Changing a minibinder against 7,8-dihydroneopterin aldolase

The target was 7,8-dihydroneopterin aldolase from Actinomycetes.

Target sequence: MSTGRTAGAGSPAGGGGPGAPRRGLDRIALRGVRARGRHGVLAHEREGGQWFVVDVVLELDTAPAAATDDLALTADYGAVARAVVGLVEGEPVALVETLAERVAALCLAQGPVQAVEVTVHKPQAPVDVPFEDVAVTVRRTRG

Starting binder: SKEDELEFLEDLEENAKAAGILPPSFKPKGRKAGQPKKYFLEFRNYAKKKKYGKAFDGLVAIVLNNFRARVRARARARARAR

Here is the predicted structure of the unmutated complex.
């Protein structure tokens, strides 16, 4: 149209990327869920297992639960913790990325949860050099 | 109700497949037959066989909480739709 926005009158809107929350979301963090699993491609991993540590950050609007003091309107992080231990102890997968993906899917099963960030640590990974930790972080949104 | 139980179990199945607890090929006879108790036992038995008992129990709690909230929301919506 004839009235263009020219000549530095205003800054262009700088927004977050696609998928930005409609309202700022609150966070519930469950960190350090530790279990033994047999994930990996090597025989000694599949036979002997190793420790994995999982961190989960759930993103949701906690205001409805807080307004009514209603457990059913927020995340059940106890159930998440138990389920995460079960996934780690369960049938092995080759990739930590697969485990992280499955933990993310589990967390998104919770209706109020809009996004999740999952970190899976494999500090005993069979890496040929000295190291402290190997971790994979994924973020998934309700879609 | 029986319809609510089947809806819950279908939701549980979908989430269990997404979380890798059930394979995509899982086809419970109880679902097809409309038999919620048989459907649930088929899930539970599969999960235990694959060492997913704890994962299954946690997911059941998660999905049940969703389902209760959804049923309450439906009741509120019906009350307002006059």
């Amino acid at each position: 149209m004839s009235t263009g926005r020219t000549a530095g009158a205003g800054s262009p809107a700088g927004g977050g990327g696609p998928g930005a929350p409609r309202r700022g979301l609150d966070r519930i963090a469950l960190r350090g869920v530790r279990a033994r699993g047999r994930h990996g491609v090597l025989a000694h991993e599949r036979e002997g297992g190793q420790w994995f540590v999982v961190d989960v950050v759930l993103e949701l609007d906690t205001a409805p639960a807080a307004a009514t003091d209603d457990l059913a309107l927020t995340a059940d992080y106890g159930a998440v913790a138990r389920a995460v231990v079960g996934l780690v102890e369960g049938e092995p997968v080759a990739l930590v990325e697969t485990l992280a993906e499955r933990v993310a899917a589990l967390c998104l099963a919770q209706g109020p949860v809009q996004a999740v960030e999952v970190t899976v640590h494999k500090p005993q990974a069979p890496v040929d050099v000295p190291f402290e930790d190997v971790a994979v972080t994924v973020r998934r949104t309700r879609g | 109700s029986k319809e609510d139980e089947l809806e819950f179990l279908e939701d549980l199945e979908e989430n269990a497949k997404a979380a890798g607890i059930l394979p995509p090929s899982f086809k419970p006879k109880g679902r097809k037959a409309g038999q919620p108790k048989k459907y649930f036992l088929e899930f539970r038995n599969y999960a235990k066989k694959k060492k997913y008992g704890k994962a299954f129990d946690g997911l059941v709690a998660i999905v049940l909480n969703n389902f209760r909230a959804r049923v309450r929301a439906r009741a509120r919506a019906r009350a307002r739709a006059r």

All structures and binding changes here were predicted by a model, not measured.

1. Put simply, K54R/I62E/N65S was predicted to make the binder stick far less tightly than the starting design, which remained the baseline. Binder I62 had rested against target A79, V80, A109 and Q110, while binder K54 formed a salt bridge with target E89 and binder N65 hydrogen-bonded to the backbone of target A72. The variant could not be placed reliably. Putting a carboxylate into the largely nonpolar patch around I62 was the likeliest cause, though that change was not tested alone.

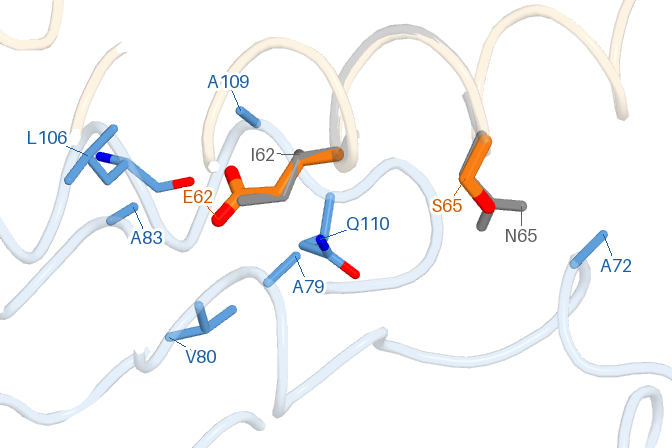
I62E and N65S near target A72, A79, V80, A109 and Q110, with old side chains gray, new ones orange and target residues blue. The close-ups each come from a single predicted structure, whose polar contacts are dashed; some don't hold up in repeat predictions, and the text doesn't count them.

2. For N15D/G20P/I62E, the computed result was a large loss of binding relative to the baseline. Binder N15 had packed against target A109, and binder G20, in a loop, had grazed target R102. Again no dependable binding arrangement emerged. The shared I62E was the obvious suspect, but a second acid near A109 or a proline restricting the loop could also have contributed.

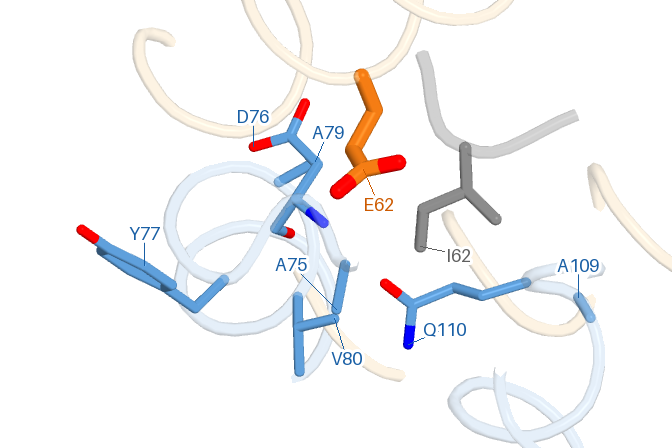
I62E laid onto the earlier design's pose, with target A79, V80, A109 and Q110.

3. E14K/N15H/G20Y was predicted to bind more strongly and became the new baseline. Binder Y20 lay against target R102, which glycine had hardly reached, and binder H15 kept the contact with target A109. Position 14 had no stable contact before or after, while the unchanged binder A69 picked up target A72. An aromatic ring can pack well along an arginine, so Y20 may have helped, but the gain belonged to the changes as a set.

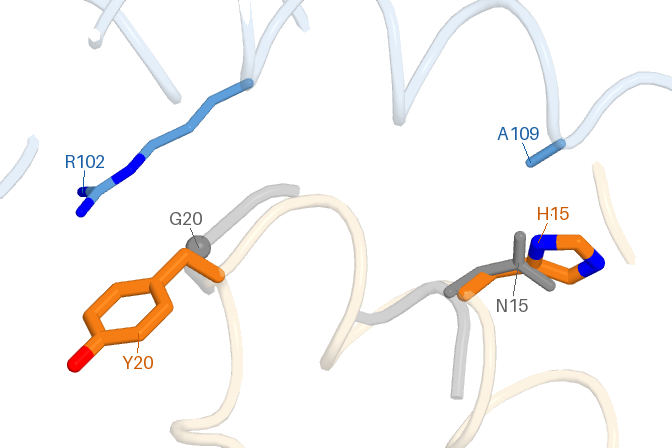
N15H and G20Y with target R102 and A109.

4. Where A19V/K54Y/A61V/N66F was made, predicted affinity fell sharply. Binder A19 had touched target L106, binder A61 had skimmed target A79, and binder N66 had hydrogen-bonded to the backbone of target A109 and G111. The variant's position was too uncertain to read contacts from. A phenylalanine side chain cannot make those hydrogen bonds, tyrosine cannot replace the salt bridge to target E89, and the branched valines may have fitted their helices poorly.

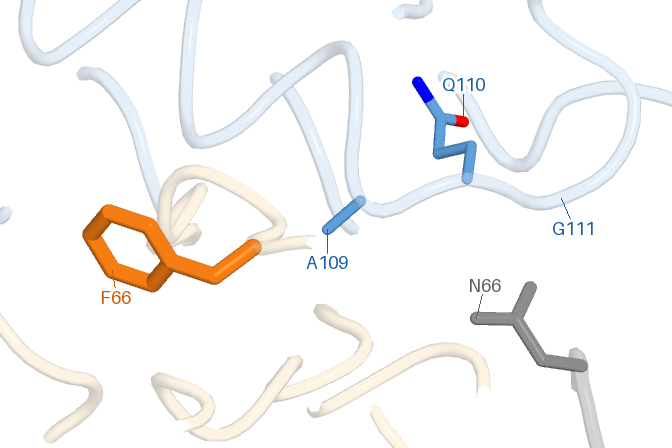
N66F laid onto the earlier design's pose, beside target A109, Q110 and G111.

5. The modelled complex with A19M/Y52N/G58I was much less tightly bound than the baseline. Binder M19 reached target L87, A105 and L106, and binder I58 met target A79, R82 and A83. Binder N52 hydrogen-bonded to target E91 but gave up the tyrosine's packing on target L87, G90 and E91. Binder I21, A55 and N65 also lost contacts. The larger side chains may have wedged the surfaces apart, and their new contacts apparently did not make up for those lost.

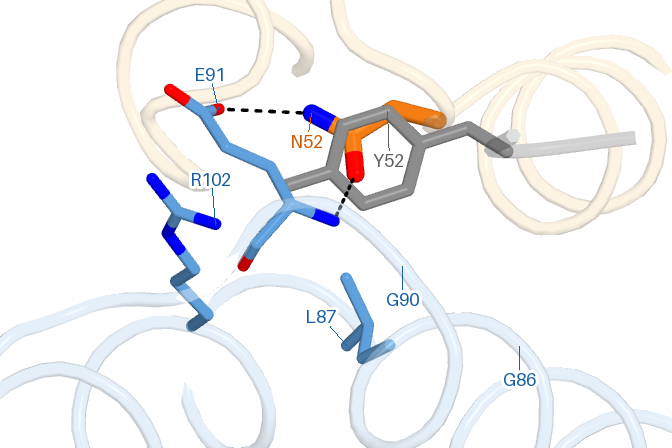
Y52N with target G86, L87, G90, E91 and R102.

6. The model suggested that Y52E/K54E/A55H/A69S left affinity far lower than before. Binder Y52, K54 and A55 had covered the target stretch from G86 to E91, and binder A69 had touched target A72. No convincing complex formed. Two new acids facing target E89 and E91 would be expected to repel them, and histidine may have been too large for the spot A55 occupied against target G86 and L87.

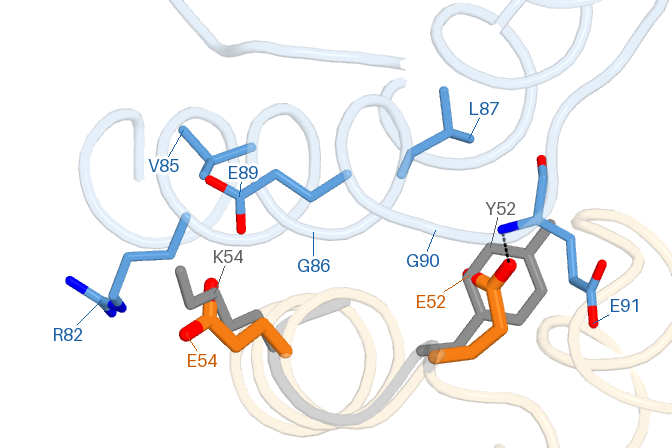
Y52E and K54E with target G86, L87, E89, G90 and E91.

7. In short, Y20E/A55S/L59F/N66F made the binder stick far less tightly in the prediction. The changes affected the binder's packing on target R102, G86, L87 and L106, along with its hydrogen bonds to the backbone of target A109 and G111. With no trustworthy placement, the cause remained open. N66F had also appeared in trial 4, but extra bulk at 59 or a hydroxyl at 55 could equally have disturbed the fit.

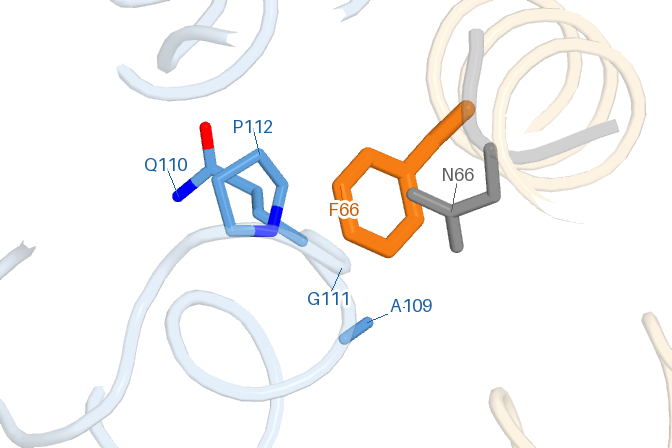
N66F laid onto the earlier design's pose, near target A109, Q110, G111 and P112.

8. Computed binding for A18L/A19D/K51E/Y52V showed a large loss against the baseline. Binder A18 and K51 had made only glancing contacts, whereas A19 and Y52 had packed directly against the target. The variant found no well-defined position. Plausibly, aspartate was a poor neighbor for the nonpolar target L106, and valine was too short to cover target L87, G90 and E91 as the ring had.

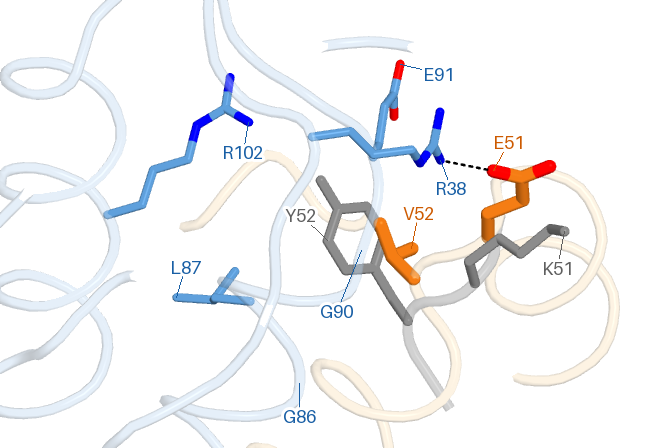
Y52V and K51E with target R38, L87, G90 and E91.

9. S25D/K54R/N65K was predicted to bind about as strongly as the baseline and was not carried forward. Binder R54 kept the salt bridge to target E89 and added packing on target R82, V85 and G86. Binder K65 still contacted target L71 and A72 and added a hydrogen bond to the backbone of target T74, while position 25 had no lasting contact. These additions may have been offset elsewhere, since binder Y52 lost its hydrogen bond and binder A69 lost its packing. The result also made K54R an unlikely sole culprit in trial 1.

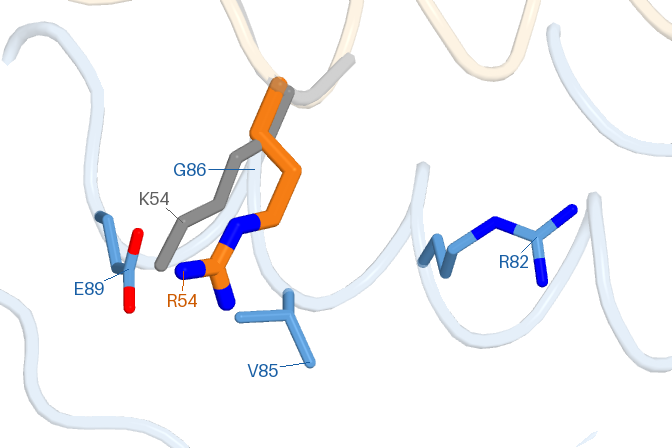
K54R with target R82, V85, G86 and E89.

10. With K51Y/L59V/R72Y, predicted affinity dropped below the baseline. Binder L59 had packed against target L106, which the shorter valine scarcely reached. Binder R72 had formed a salt bridge with target D70, whereas tyrosine only brushed target T68 and D70. Position 51 stayed marginal, and binder N65 gained a hydrogen bond to the backbone of target A72. The thinner packing, the missing charge pair or both could have explained the loss.

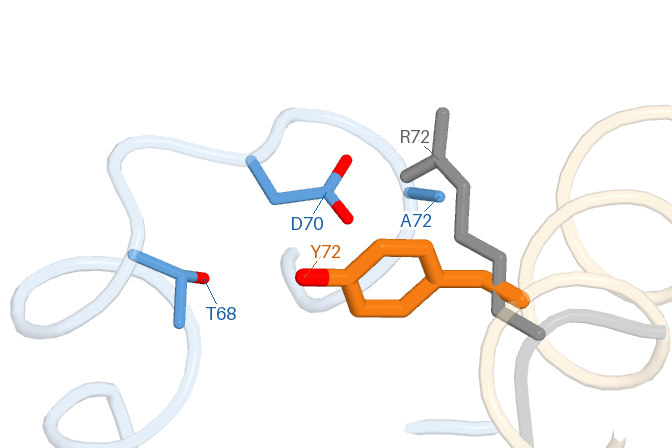
R72Y with target T68, D70 and A72.

11. The A19D/Y20E/A55I complex was predicted to hold together far less tightly than the baseline. Binder A19, Y20 and A55 had rested on target L106, R102 and the G86–L87 pair, respectively, and the variant had no reliable binding mode. Glutamate might in principle have paired with R102. Any such benefit was probably outweighed by a charge beside L106 or a branched side chain where alanine had fitted.

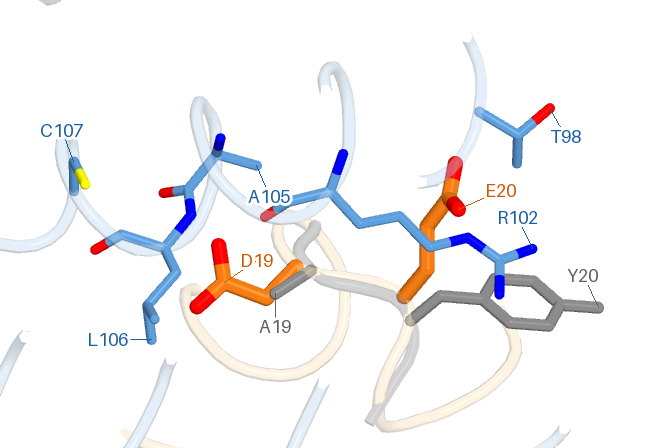
A19D and Y20E laid onto the earlier design's pose, with target R102, A105 and L106.

12. According to the model, Y20G/Y52F/A69P left affinity higher than before, so this became the baseline. Binder F52 kept the ring's packing on target L87, G90 and E91 without tyrosine's hydrogen bond. Binder K50 gained a backbone-to-backbone hydrogen bond with target E91, and binder K51 and I62 gained packing on target G90 and A79, respectively. Meanwhile, binder G20 and P69 made only faint contacts, and binder R72 lost its salt bridge. Removing the hydroxyl may have let the binder settle closer to the target loop. Y20, adopted in trial 3, proved dispensable in this combination.

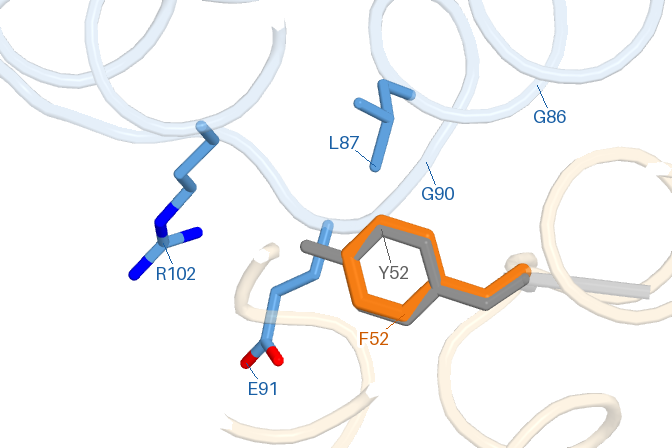
Y52F with target G86, L87, G90, E91 and R102.

13. Put plainly, A19Y/F52N/N66K was expected to make the binder stick much less tightly. Binder Y19 reached target L87, R102 and L106 and hydrogen-bonded to the backbone of target A83. Binder N52 traded the ring's packing for a hydrogen bond to the backbone of target E91, and binder K66 bonded to target A109 but no longer to G111. Binder I21, K50 and K51 lost contacts too. As in trial 5, a large residue at 19 together with asparagine at 52 seemed to loosen the surrounding fit.

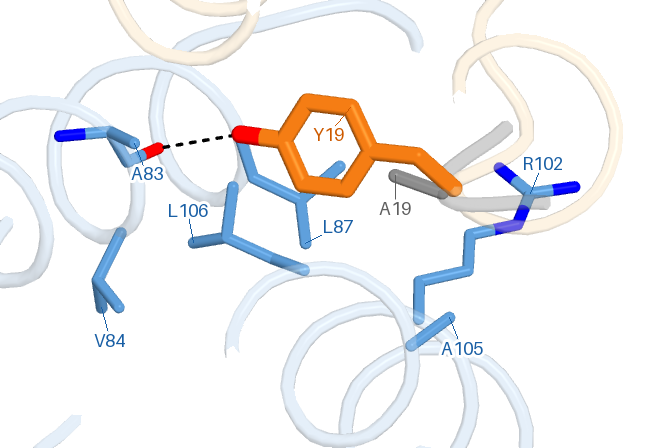
A19Y with target A83, L87, R102 and L106.

14. For A18G/I21L/A55N, the result was a steep loss of predicted binding relative to the baseline. Binder I21 and A55 had both leaned on target L87, while binder A18 had only skirted target R102 and A105. The model could not settle on a placement. A larger, polar residue at 55 was a reasonable suspect, although glycine could have weakened the first helix and leucine could have altered the loop's fit.

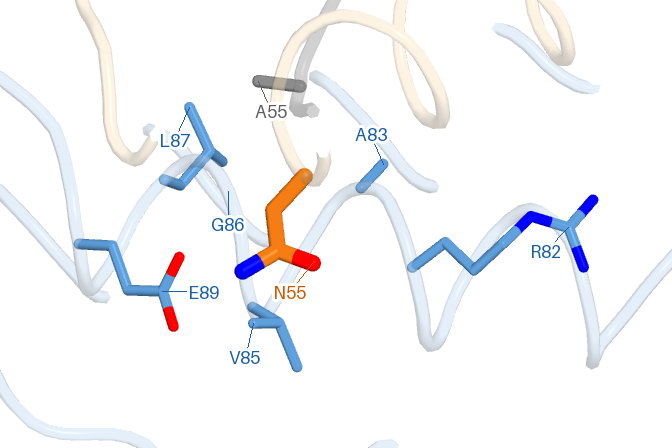
A55N laid onto the earlier design's pose, near target A83, G86, L87 and E89.

15. K54E/I62K/P69E was computed to bind far more weakly than the baseline. Binder P69 had hardly engaged target A72, but binder K54 had paired with target E89, and binder I62 had filled the patch formed by target A79, V80, A109 and Q110. No credible bound structure resulted. Taken with trials 1 and 2, this suggested that the patch disfavored either charge, though reversing the charge opposite E89 probably hurt as well.

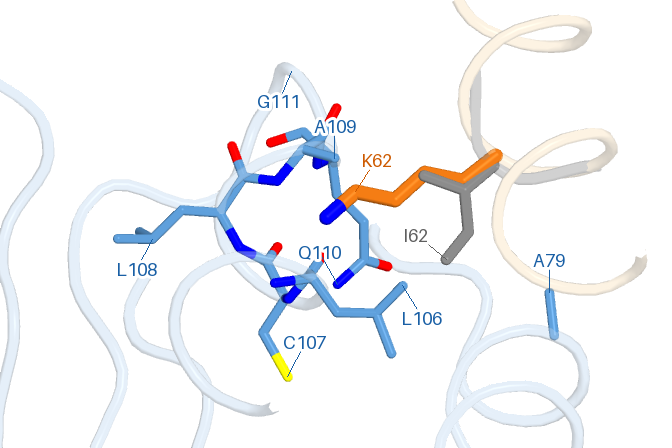
I62K laid onto the earlier design's pose, with target A79, L106, A109 and Q110.

16. Where G30A/F43M/V60A/F67H was made, predicted affinity climbed, and the variant became the baseline. None of these binder positions touched the target consistently, before or after. The unchanged binder N65 gained a hydrogen bond to the backbone of target A72, but the contacts otherwise did not explain the gain. An indirect effect on the binder's fold was possible, for example through alanine favoring the second helix more than glycine did.

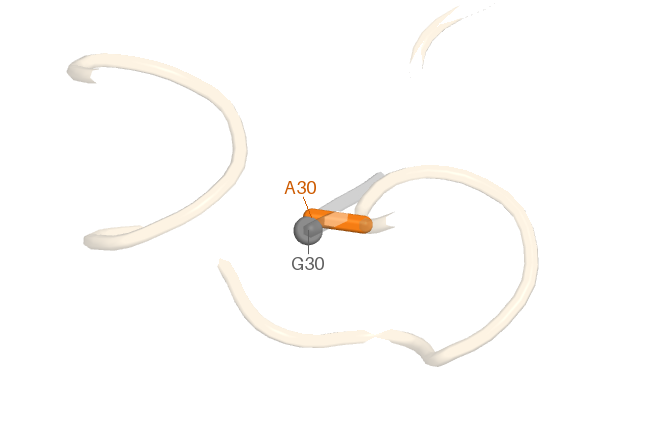
G30A, with no target residue close enough to be drawn.

17. The modelled complex with G20N/V63Y/N65V was far less tightly bound than the baseline, which was kept. Binder N20 and Y63 turned light touches into packing on target R102 and A109, respectively. Binder V65 met target L71 in place of asparagine's hydrogen bond and packing with target A72, and binder N66 gained contacts with target A72, T74 and P112. However, binder K50, L59 and I62 lost their respective packing on target E91, L106 and A109. The bulky tyrosine may have shifted the fourth helix, exchanging central contacts for peripheral ones.

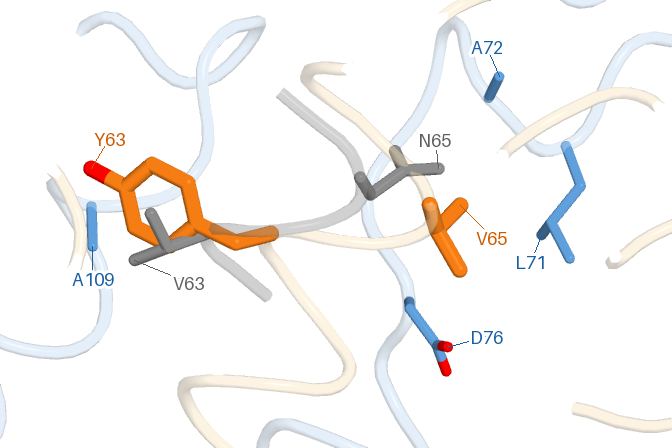
N65V and V63Y with target L71, A72, D76 and A109.

The best design came from trial 16. It carried E14K/N15H/G30A/F43M/Y52F/V60A/F67H/A69P, with position 20 back at glycine, and was predicted to bind far better than the start, with a confidently modelled interface.

Final binder: SKEDELEFLEDLEKHAKAAGILPPSFKPKARKAGQPKKYFLEMRNYAKKKKFGKAFDGLAAIVLNNHRPRVRARARARARAR

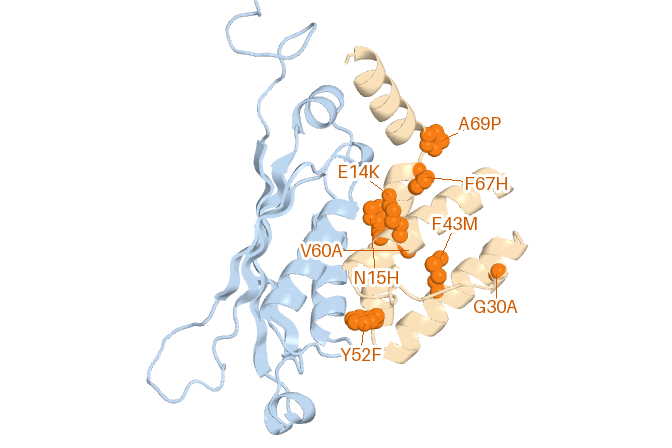
The whole final complex, with the target pale blue, the binder pale orange and side chains that differ from the start shown as orange spheres.

For this target, the predictions favored a close, mostly nonpolar fit along the binder's fourth helix. That meant an aromatic ring at 52 over target L87, G90 and E91, alanine at 55 against target G86 and L87, leucine at 59 on target L106, and isoleucine at 62 among target A79, V80, A109 and Q110. Binder H15, A19 and I21 extended that surface onto target A109, L106 and L87, respectively.

Around this center, they favored lysine or arginine at binder 54 for target E89, and hydrogen-bond donors at binder 65 and 66 for the target backbone near A72, A109 and G111. In the final design, binder K50 and K51 held the target loop at G90 and E91. At the other end, binder R70 paired with target D70, binder V71 rested on target A72, and binder R74 on target P64 and L73, although those three positions were never varied.

The predictions disfavored variants with a charge at binder 62, an acid at 54, no ring at 52, phenylalanine at 66, or anything larger than alanine at 19 or 55. Each of these came with other changes, so they remained inferences from recurring patterns. Added bulk was a poor trade in the models whenever its new contacts came with the loss of central packing.